Varying an antibody against an ASCH domain-containing protein

The target is an ASCH domain-containing protein from Levilactobacillus, or possibly one domain of it. Its binding site consists mostly of loops, with a few strand residues, and mixes charged side chains with prolines and aromatic rings.

Target sequence: MTQSITTIYDDQLPTLLLALHPDATTAVLSGHKILEFRKRFFPRPFQAFVYTTGRGIQFFMRCGAAYQGPAATVAKLGTLVQHSNFAATMHYLGAGSTGIAVPIQATYRLTTTVTLADLRAVAPQVAVPQTYTFLDQPQRAELLTYLTQQSYDLHHQVDWHRRQPMVDALFS

Starting antibody Fv: VH: QVQLQESGAGLVKPSETLSLTCGVAGGSISGYFWSWIRQPPGKGLEWIGEIFSSGRTNYNPSLKSRVTISVDTSKSQFSLKLSSVTAADTAVYYCAREEIYDGGMPALAYWGQGTLVTVSS VL: DIQMTQSPSILSASVGDRVTITCRASQSSSSYLAWYQQKPGKAPTLVIYDATTLQSGVPSRFSGTESGTEFTLTISSLQPDDFATYYCQQLARPPTTFGQGTKLEIK

Folding the sequences together gives this model.
């Protein structure tokens, strides 16, 4: 059973285009990865089309407002909720820095990967973002319309309610 | 360049509803956060709330029960309603656009000139 | 909610002075912090975003720093046009609260 992204698209949320490496996409779609760690990122709730590096857009996701705090606190959240390597996360974020963890709330796997060539047929100047771009900017209206018409065949909801006590223990 | 201008009644009676409109020229409503901020005479800035495009709102908890922010995309306007006003709501009211750009961070880059609203019996 | 404590409330200085204004956040948060300048009778104007990045058109004598929960705005050599009230605002998480302001006055 396939449905259009239009049916689950929330026009009250900002829409991003962002990129992940293939192993991160695999981890997100398997449910193993439910946090995305960043040094800087958009801090409010959003929805996103996710470009897998070297492949194309493979899924759509909803994300909550970022958890923000000392790098050690953010890295510990990752250990508690997704078993991420604390030392590796700390190394990435930098000891003594503020870190960001973006909670993934829902994922929707596209039936067909949208390639960079497909994107450029609609928007010739489109590029894979280094961090993220906003798709709901007026100059990107055609691209956003094209992407929301894509079909998805798999939906996963992350249970953040079950994990909320861990979050509250760290970010009170 | 986008330009913002507040309009509405400058005098409101206590217990009534303050109603303001921000006209948006030179830019689109869609794809941006739009904010209301106020400043009582001689005092600091207070964030009232925001709306993304025409949908999602966030309000200052101290005002949430009395505030409504909405958008009219056909008129390129967004508005503020603040109900049950008192003298404490006397302030200069500003509208602003939150600048969001690729890989960037939020900030209020564009402000209206402000409009004084006096709450007086 | 994140509270922003701004100091000093009033700062007296002379043209040519180096001045520093401080905001401290009540909680550790990201660097989504802006500084605004406001002159009497005028709307605020954006000076710095992302804690450290100058807005287009702002003179290079303005700079911002971030360390933990502490943020600063520095003017390296004060000019007559710089006497104004300055506000910080955190934008990491709604409500996007302002500091109470620092009035920078001529000595």
């Amino acid at each position: 059973m396939t449905q259009s992204i239009t049916t689950i698209y929330d026009d009250q949320l900002p829409t991003l285009l962002l990129a992940l490496h293939p192993d991160a996409t695999t981890a997100v779609l398997s449910g193993h990865k439910i946090l995305e760690f960043r040094k800087r990122f958009f801090p409010r709730p959003f929805q996103a089309f996710v470009y897998t590096t070297g492949r194309g857009i493979q899924f759509f996701m909803r994300c909550g407002a970022a958890y923000q705090g000392p790098a050690a606190t953010v890295a510990k959240l990752g250990t508690l909720v997704q078993h991420s390597n604390f030392a590796a996360t700390m190394h990435y974020l930098g000891a003594g820095s503020t870190g960001i963890a973006v909670p993934i709330q829902a994922t929707y796997r596209l039936t067909t990967t949208v390639t960079l060539a497909d994107l450029r047929a609609v928007a010739p100047q489109v590029a894979v973002p280094q961090t993220y771009t906003f798709l709901d900017q007026p100059q990107r209206a055609e691209l956003l319309t094209y992407l929301t018409q894509q079909s998805y065949d798999l939906h996963h909801q992350v249970d953040w309610h079950r994990r909320q006590p861990m979050v509250d223990a760290l970010f009170s | 360049q986008v330009q913002l201008q507040e309009s509405g009644a400058g005098l409101v009676k206590p217990s009534e509803t303050l109603s303001l409109t921000c006209g948006v020229a030179g830019g689109s409503i869609s794809g941006y956060f739009w904010s209301w901020i106020r400043q009582p005479p001689g005092k600091g800035l207070e964030w009232i709330g925001e709306i993304f495009s025409s949908g999602r709102t966030n309000y200052n908890p101290s005002l949430k029960s009395r505030v409504t922010i909405s958008v009219d995309t056909s008129k390129s306007q967004f508005s503020l309603k603040l109900s049950s006003v008192t003298a404490a709501d006397t302030a200069v009211y500003y509208c602003a656009r939150e600048e969001i750009y690729d890989g960037g961070m939020p900030a209020l880059a564009y402000w209206g000139q402000g409009t004084l609203v006096t709450v007086s019996s | 909610d994140i509270q922003m404590t701004q100091s000093p409330s009033i700062l007296s200085a002379s043209v040519g002075d180096r001045v520093t204004i401080t905001c401290r956040a009540s909680q550790s948060s990201s660097s989504y912090l802006a500084w605004y300048q406001q002159k009497p009778g005028k709307a605020p104007t954006l000076v710095i975003y992302d804690a450290t990045t100058l807005q287009s058109g702002v003179p290079s004598r303005f700079s911002g720093t971030e360390s933990g929960t502490e943020f600063t705005l520095t003017i390296s050599s004060l000019q007559p046009d710089d006497f104004a009230t300055y506000y910080c605002q955190q934008l990491a998480r709604p409500p996007t609260t302002f500091g109470q302001g620092t009035k920078l006055e001529i000595k």

All structures and binding effects described here are computed predictions, and none has been measured. Numbering runs sequentially along each chain. Antibody residues are marked heavy or light, and all others belong to the target. Each design is compared with the baseline, the best design so far, beginning with the starting antibody.

Would passing over glutamine in place of light Ser29, together with tyrosine in place of light Pro94, mean missing a better binder?

Result: No, predicted binding declines sharply. In the baseline, the backbone of light Ser29 hydrogen-bonds to Thr98, and light Pro94 grazes Arg44. The variant cannot be placed reliably on the target, and neither change can be singled out.

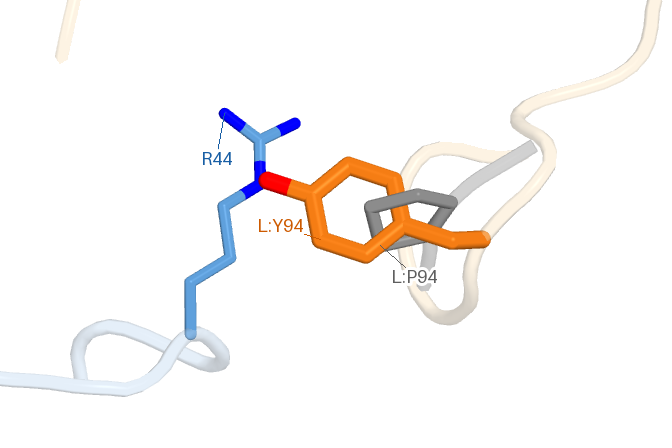
Tyrosine in place of light Pro94 near target Arg44, with the old side chain gray, the new one orange and the target blue. Throughout, dashed lines are the polar contacts of just the one model drawn; the description keeps to bonds found in a majority of the models.

Would isoleucine in place of heavy Phe52 make the antibody bind any differently?

Result: Yes, it is predicted to bind far more weakly. The phenylalanine rests against Leu13, Pro14 and Asp136. No dependable arrangement emerges with isoleucine, but a shorter, branched side chain plausibly cannot cover the same surface as a flat ring.

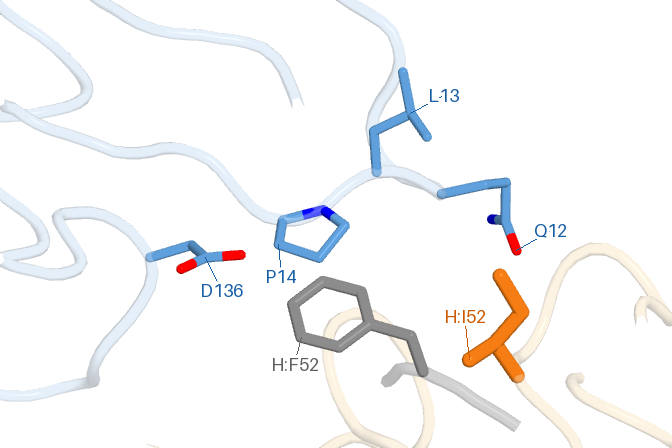
Isoleucine in place of heavy Phe52, with target Gln12, Leu13, Pro14 and Asp136.

How do alanine in place of heavy Ser28 and tyrosine in place of light Ser30 alter the interaction?

Result: The modelled interaction is essentially unaltered, so the baseline stays. Alanine lies against Pro138 as serine does. Tyrosine turns a glancing approach into packing with Gln68, Gly69 and Thr98, and hydrogen-bonds to the Gly69 backbone. Losses may offset this: light Ala92 gives up its bond to Gln68, and heavy Arg56 leaves Pro45.

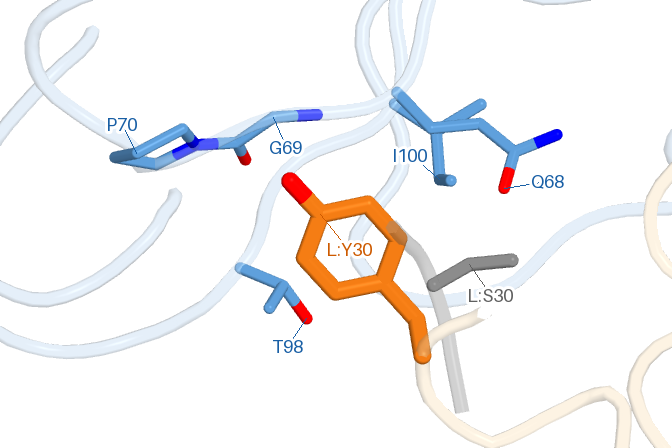
Tyrosine in place of light Ser30, with target Gln68, Gly69 and Thr98.

Do tryptophan in place of heavy Tyr101 and phenylalanine in place of light Ser29 make a weaker binder?

Result: No, a stronger one is predicted, and both changes enter the baseline. The tryptophan only brushes Phe134, much as the tyrosine brushes Tyr132. The phenylalanine skims Gln68 and Thr98 without the former backbone hydrogen bond. These contacts do not explain the gain. It may arise elsewhere, as heavy Arg56 trades packing against Pro45 for a salt bridge with Asp10, and heavy Phe52 reaches Gln12.

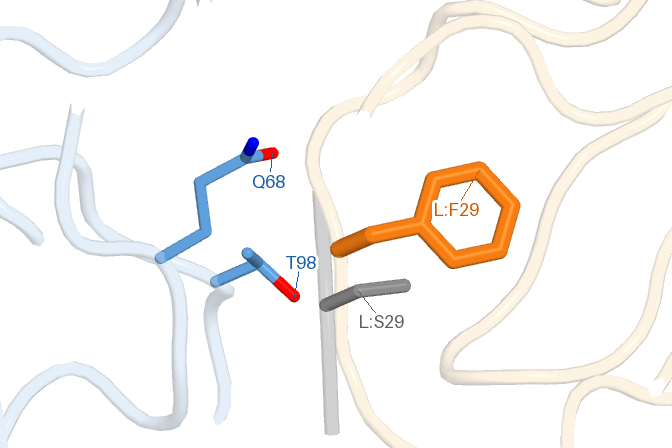
Phenylalanine in place of light Ser29, with target Gln68 and Thr98.

Where does serine in place of heavy Asp102 belong: stronger binder, weaker binder or no change?

Result: A much weaker binder, by prediction. The aspartate sits against Thr133, hydrogen-bonds to the Phe134 backbone and forms a salt bridge with Arg140. The variant's placement is uncertain, but serine has neither the charge nor the reach that probably holds this loop.

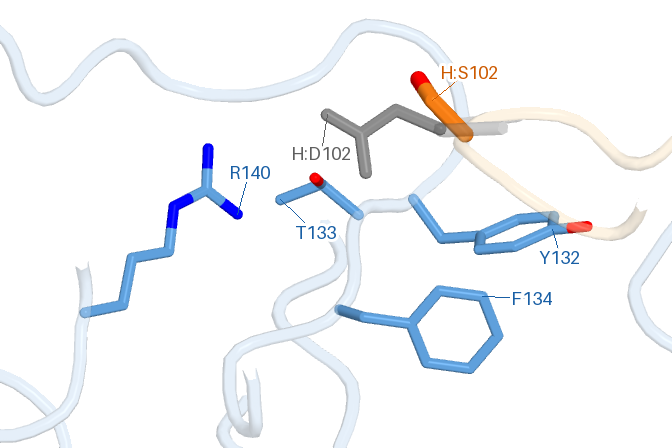
Serine in place of heavy Asp102, with target Thr133, Phe134 and Arg140.

Would we miss a better binder by dropping the design with serine in place of heavy Gly31 and leucine in place of heavy Phe52?

Result: No, drop it; computed binding falls steeply. Serine hydrogen-bonds to Asp136, which glycine scarcely reaches. Leucine, however, keeps only a faint touch on Gln12 and Leu13, where the ring spans these along with Pro14 and Asp136. Heavy Phe33 also loses Pro14, and heavy Arg56 loses Asp10 and Leu13. The new bond apparently cannot make up for the loosened patch.

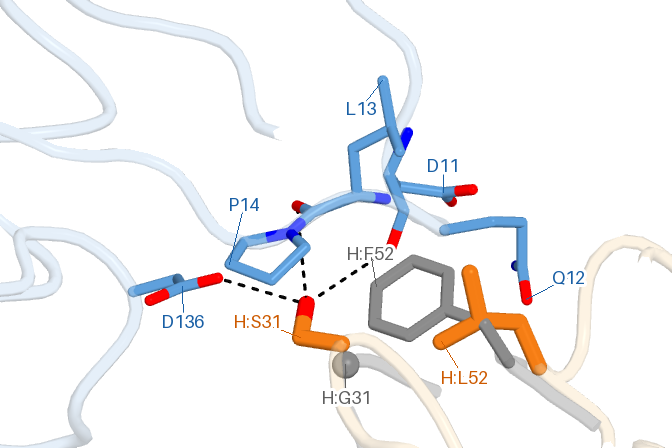
Leucine in place of heavy Phe52 and serine in place of heavy Gly31, with the old binder laid onto the new pose beside target Gln12, Leu13, Pro14 and Asp136.

Would isoleucine in place of heavy Phe33, with tryptophan in place of heavy Gly104, bind any differently from the baseline?

Result: Yes, far more weakly in the prediction. Heavy Phe33 contacts Pro14, Phe42 and Arg44, while the glycine backbone hydrogen-bonds to Tyr132. Losing the ring or crowding the glycine's position could each be responsible, and there is no trustworthy model of the complex to help decide.

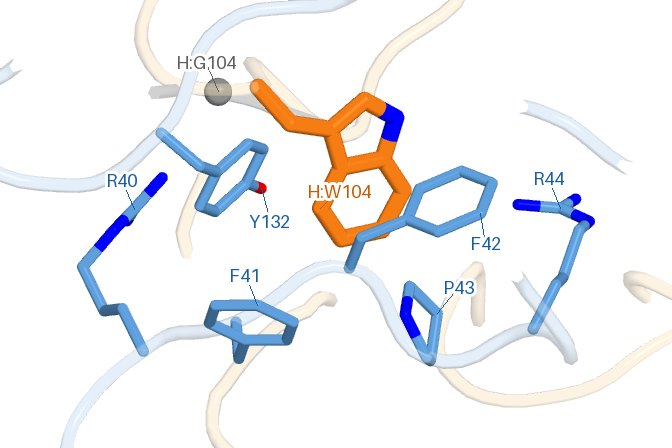
Tryptophan in place of heavy Gly104, with target Arg40 through Arg44 and Tyr132.

What does tyrosine in place of heavy Glu50 do to the interaction?

Result: The predicted interaction is enhanced, and the tyrosine is carried forward. A salt bridge with Arg44 gives way to packing against the same residue. Arginine's flat charged group suits an aromatic neighbour, and heavy Glu98 still supplies a negative partner, which may make the trade worthwhile. Heavy Pro106 also settles against Arg44 and heavy Ser28 against Pro138, while the light chain loses packing with Gly69 and Phe41.

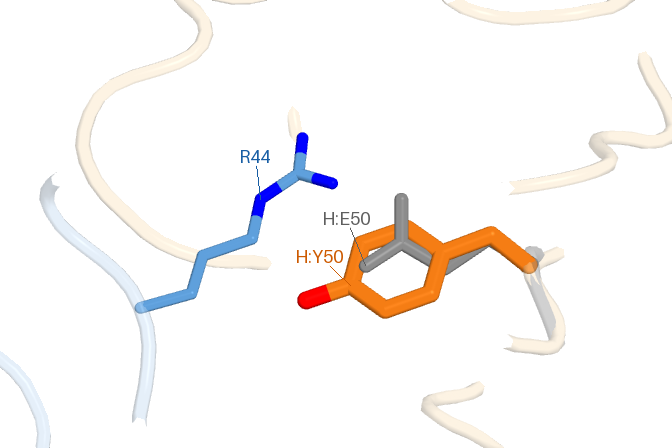
Tyrosine in place of heavy Glu50, with target Arg44.

Is binding weakened by leucine in place of heavy Pro106 and glutamate in place of light Arg93?

Result: No, expected binding is about the same, and neither change is kept. Leucine leans on Pro43 where proline leans on Arg44, perhaps an even exchange. Light Arg93 hardly reaches Gln68, and the glutamate finds no lasting partner, so little seems at stake there.

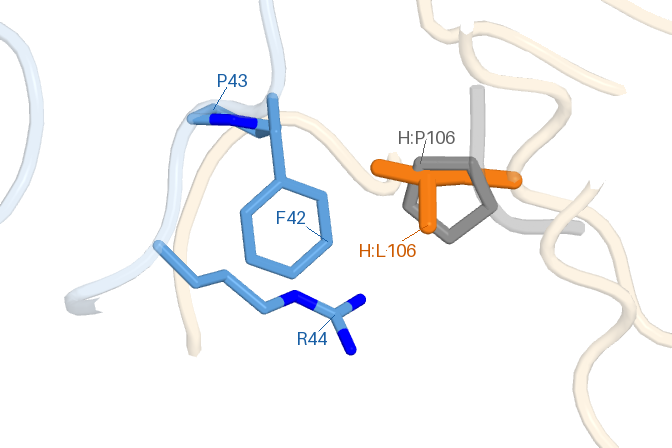
Leucine in place of heavy Pro106, with target Phe42, Pro43 and Arg44.

Which bin fits arginine in place of heavy Ser54 plus tyrosine in place of light Thr96: stronger, weaker or no change?

Result: A stronger predicted binder, which becomes the baseline. The serine has no consistent contact, whereas the long, positive arginine forms a salt bridge with Asp11. The threonine merely grazes Arg44, whereas tyrosine lies against it and hydrogen-bonds to it. Both changes look useful, though their contributions cannot be separated.

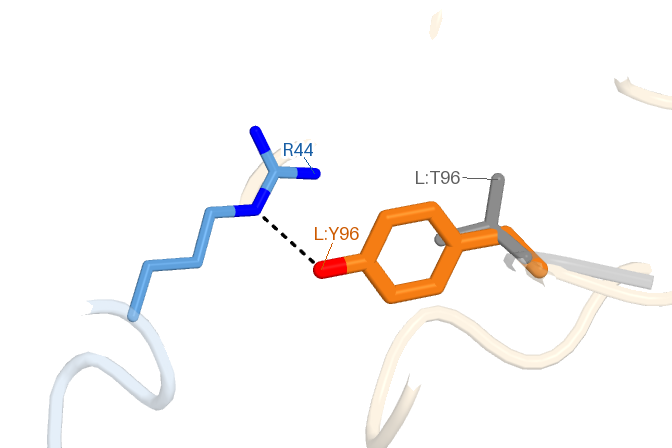
Tyrosine in place of light Thr96, with target Arg44.

If we set aside proline in place of heavy Phe52 with asparagine in place of heavy Pro106, do we lose a better binder?

Result: No, modelled binding declines greatly. The new proline holds none of the ring's contacts with Gln12, Leu13, Pro14 and Asp136. The polar asparagine retains just a trace of the old packing against Phe42 and Arg44, brushing only the arginine. Heavy Arg56 also comes away from Gln12 and Leu13. Lost packing in either patch could account for the decline.

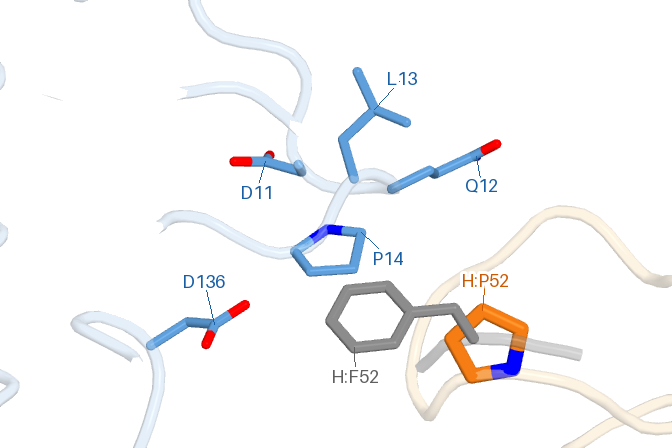
Proline in place of heavy Phe52, with target Gln12, Leu13, Pro14 and Asp136.

Would threonine in place of heavy Ser28 make any difference to binding?

Result: No, essentially none is predicted, and the baseline stands. Both side chains only skim Pro138, so the extra methyl group seems to have little to do.

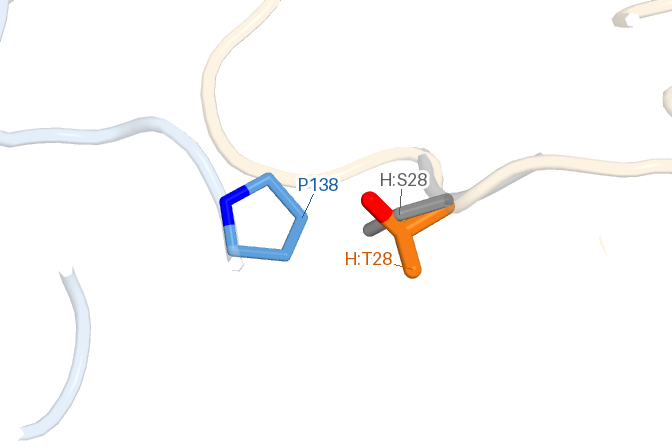
Threonine in place of heavy Ser28, with target Pro138.

How does the interaction respond to tyrosine in place of heavy Glu98 and lysine in place of heavy Pro106?

Result: The computed interaction is greatly diminished. In the baseline, the glutamate forms a salt bridge with Arg44, and the proline rests on Phe42 and Arg44. The variant yields no reliable arrangement, but removing a negative charge and adding a positive one beside an arginine is likely to be unfavorable.

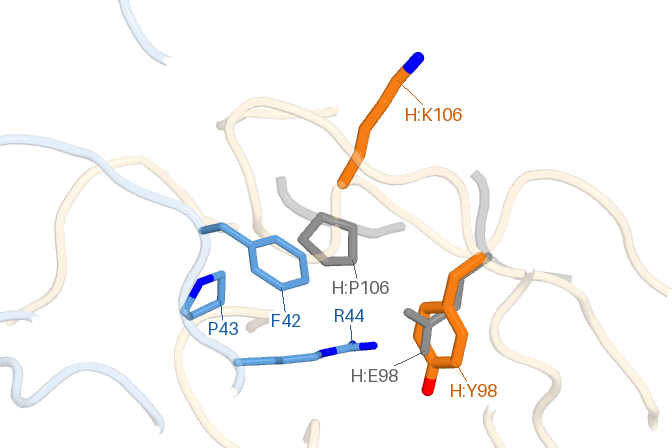
Lysine in place of heavy Pro106 and tyrosine in place of heavy Glu98, laid onto the earlier design's pose beside target Phe42, Pro43 and Arg44.

Do valine in place of heavy Phe52 and glutamate in place of heavy Asp102 make this antibody a weaker binder?

Result: Yes, a far weaker one is predicted. Valine makes no steady contact with the patch that the ring covers. Glutamate preserves the Thr133 contact and the Arg140 salt bridge but loses the hydrogen bond to the Phe134 backbone. Given the earlier isoleucine result, losing the ring may be explanation enough, so the cost of glutamate remains unknown.

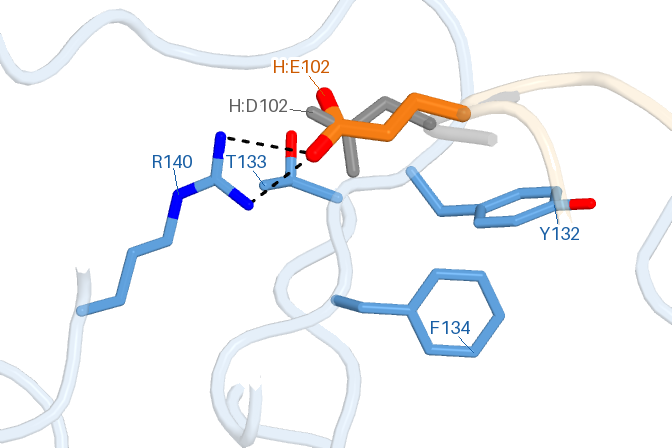
Glutamate in place of heavy Asp102, with target Thr133, Phe134 and Arg140.

How would you sort tyrosine in place of heavy Met105 with leucine in place of light Phe29: stronger, weaker or no change?

Result: No appreciable change in predicted binding, so neither is adopted. Tyrosine keeps methionine's contact with Phe41 and adds Arg40, while leucine, like phenylalanine, is only marginally in touch with Thr98. Light Arg93 gains a hydrogen bond and packing with Gln68. The contacts do not explain why these additions bring no benefit.

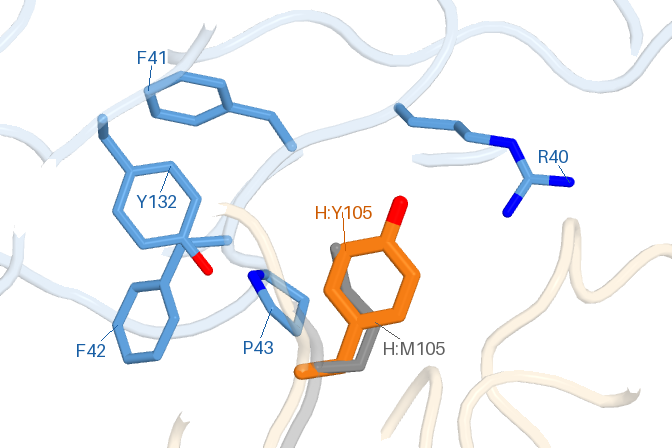
Tyrosine in place of heavy Met105, with target Arg40 and Phe41.

Would leaving out threonine in place of light Ser31 cost us a better binder?

Result: No, it is expected to bind about the same, and serine stays. Serine rests against Arg40, while threonine hydrogen-bonds to it, and light Ser28 picks up contact with Pro70. Either small hydroxyl side chain appears to serve.

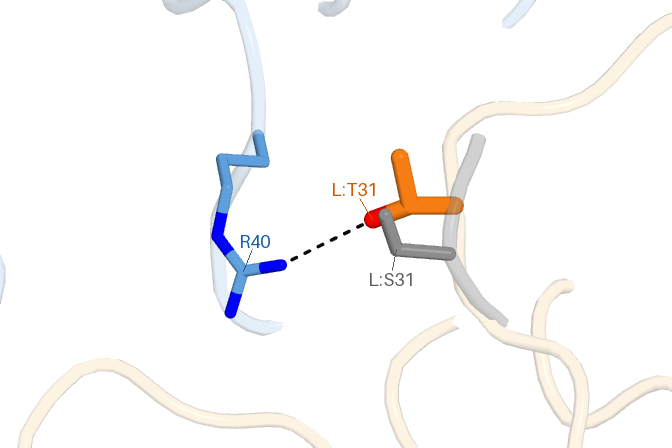
Threonine in place of light Ser31, with target Arg40.

The best design overall carries heavy Tyr50, heavy Arg54, heavy Trp101, light Phe29 and light Tyr96. It is predicted to bind far better than the starting antibody, and its interface is modelled with confidence.

Its sequence: VH: QVQLQESGAGLVKPSETLSLTCGVAGGSISGYFWSWIRQPPGKGLEWIGYIFSRGRTNYNPSLKSRVTISVDTSKSQFSLKLSSVTAADTAVYYCAREEIWDGGMPALAYWGQGTLVTVSS VL: DIQMTQSPSILSASVGDRVTITCRASQSFSSYLAWYQQKPGKAPTLVIYDATTLQSGVPSRFSGTESGTEFTLTISSLQPDDFATYYCQQLARPPYTFGQGTKLEIK

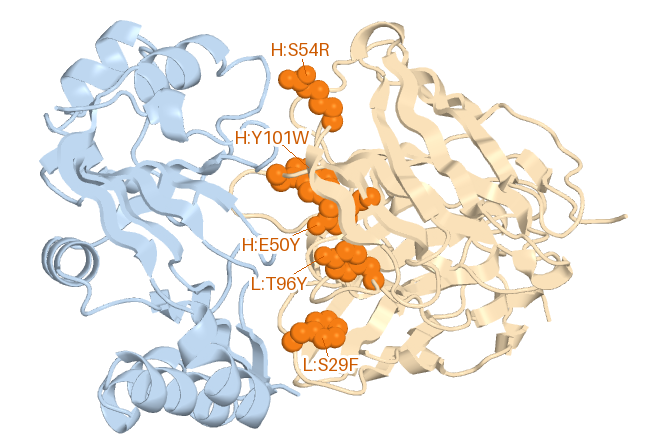
The whole final complex, with the target pale blue, the antibody pale orange and the side chains that differ from the start as orange spheres.

Against this target, the predictions favor surrounding Arg44 with aromatic rings while keeping an acidic partner for it. Heavy Phe33, heavy Tyr50 and light Tyr96 provide the rings, and heavy Glu98 the charge. They also favor phenylalanine at heavy 52, lying across Gln12, Leu13, Pro14 and Asp136, and aspartate at heavy 102, joining Arg140 to a hold on the Phe134 backbone. Arginines at heavy 54 and heavy 56 complement Asp11 and Asp10, although those salt bridges appear only in designs with paired changes. Heavy 28 and light 31 tolerate either serine or threonine.

The predictions argue most directly against trading the heavy Phe52 ring for a smaller aliphatic side chain, or heavy Asp102 for serine. With less certainty, because the changes come in pairs, they favor keeping the ring at heavy 33, glycine at heavy 104 and a nonpolar residue at heavy 106, and avoiding positive charge beside Arg44.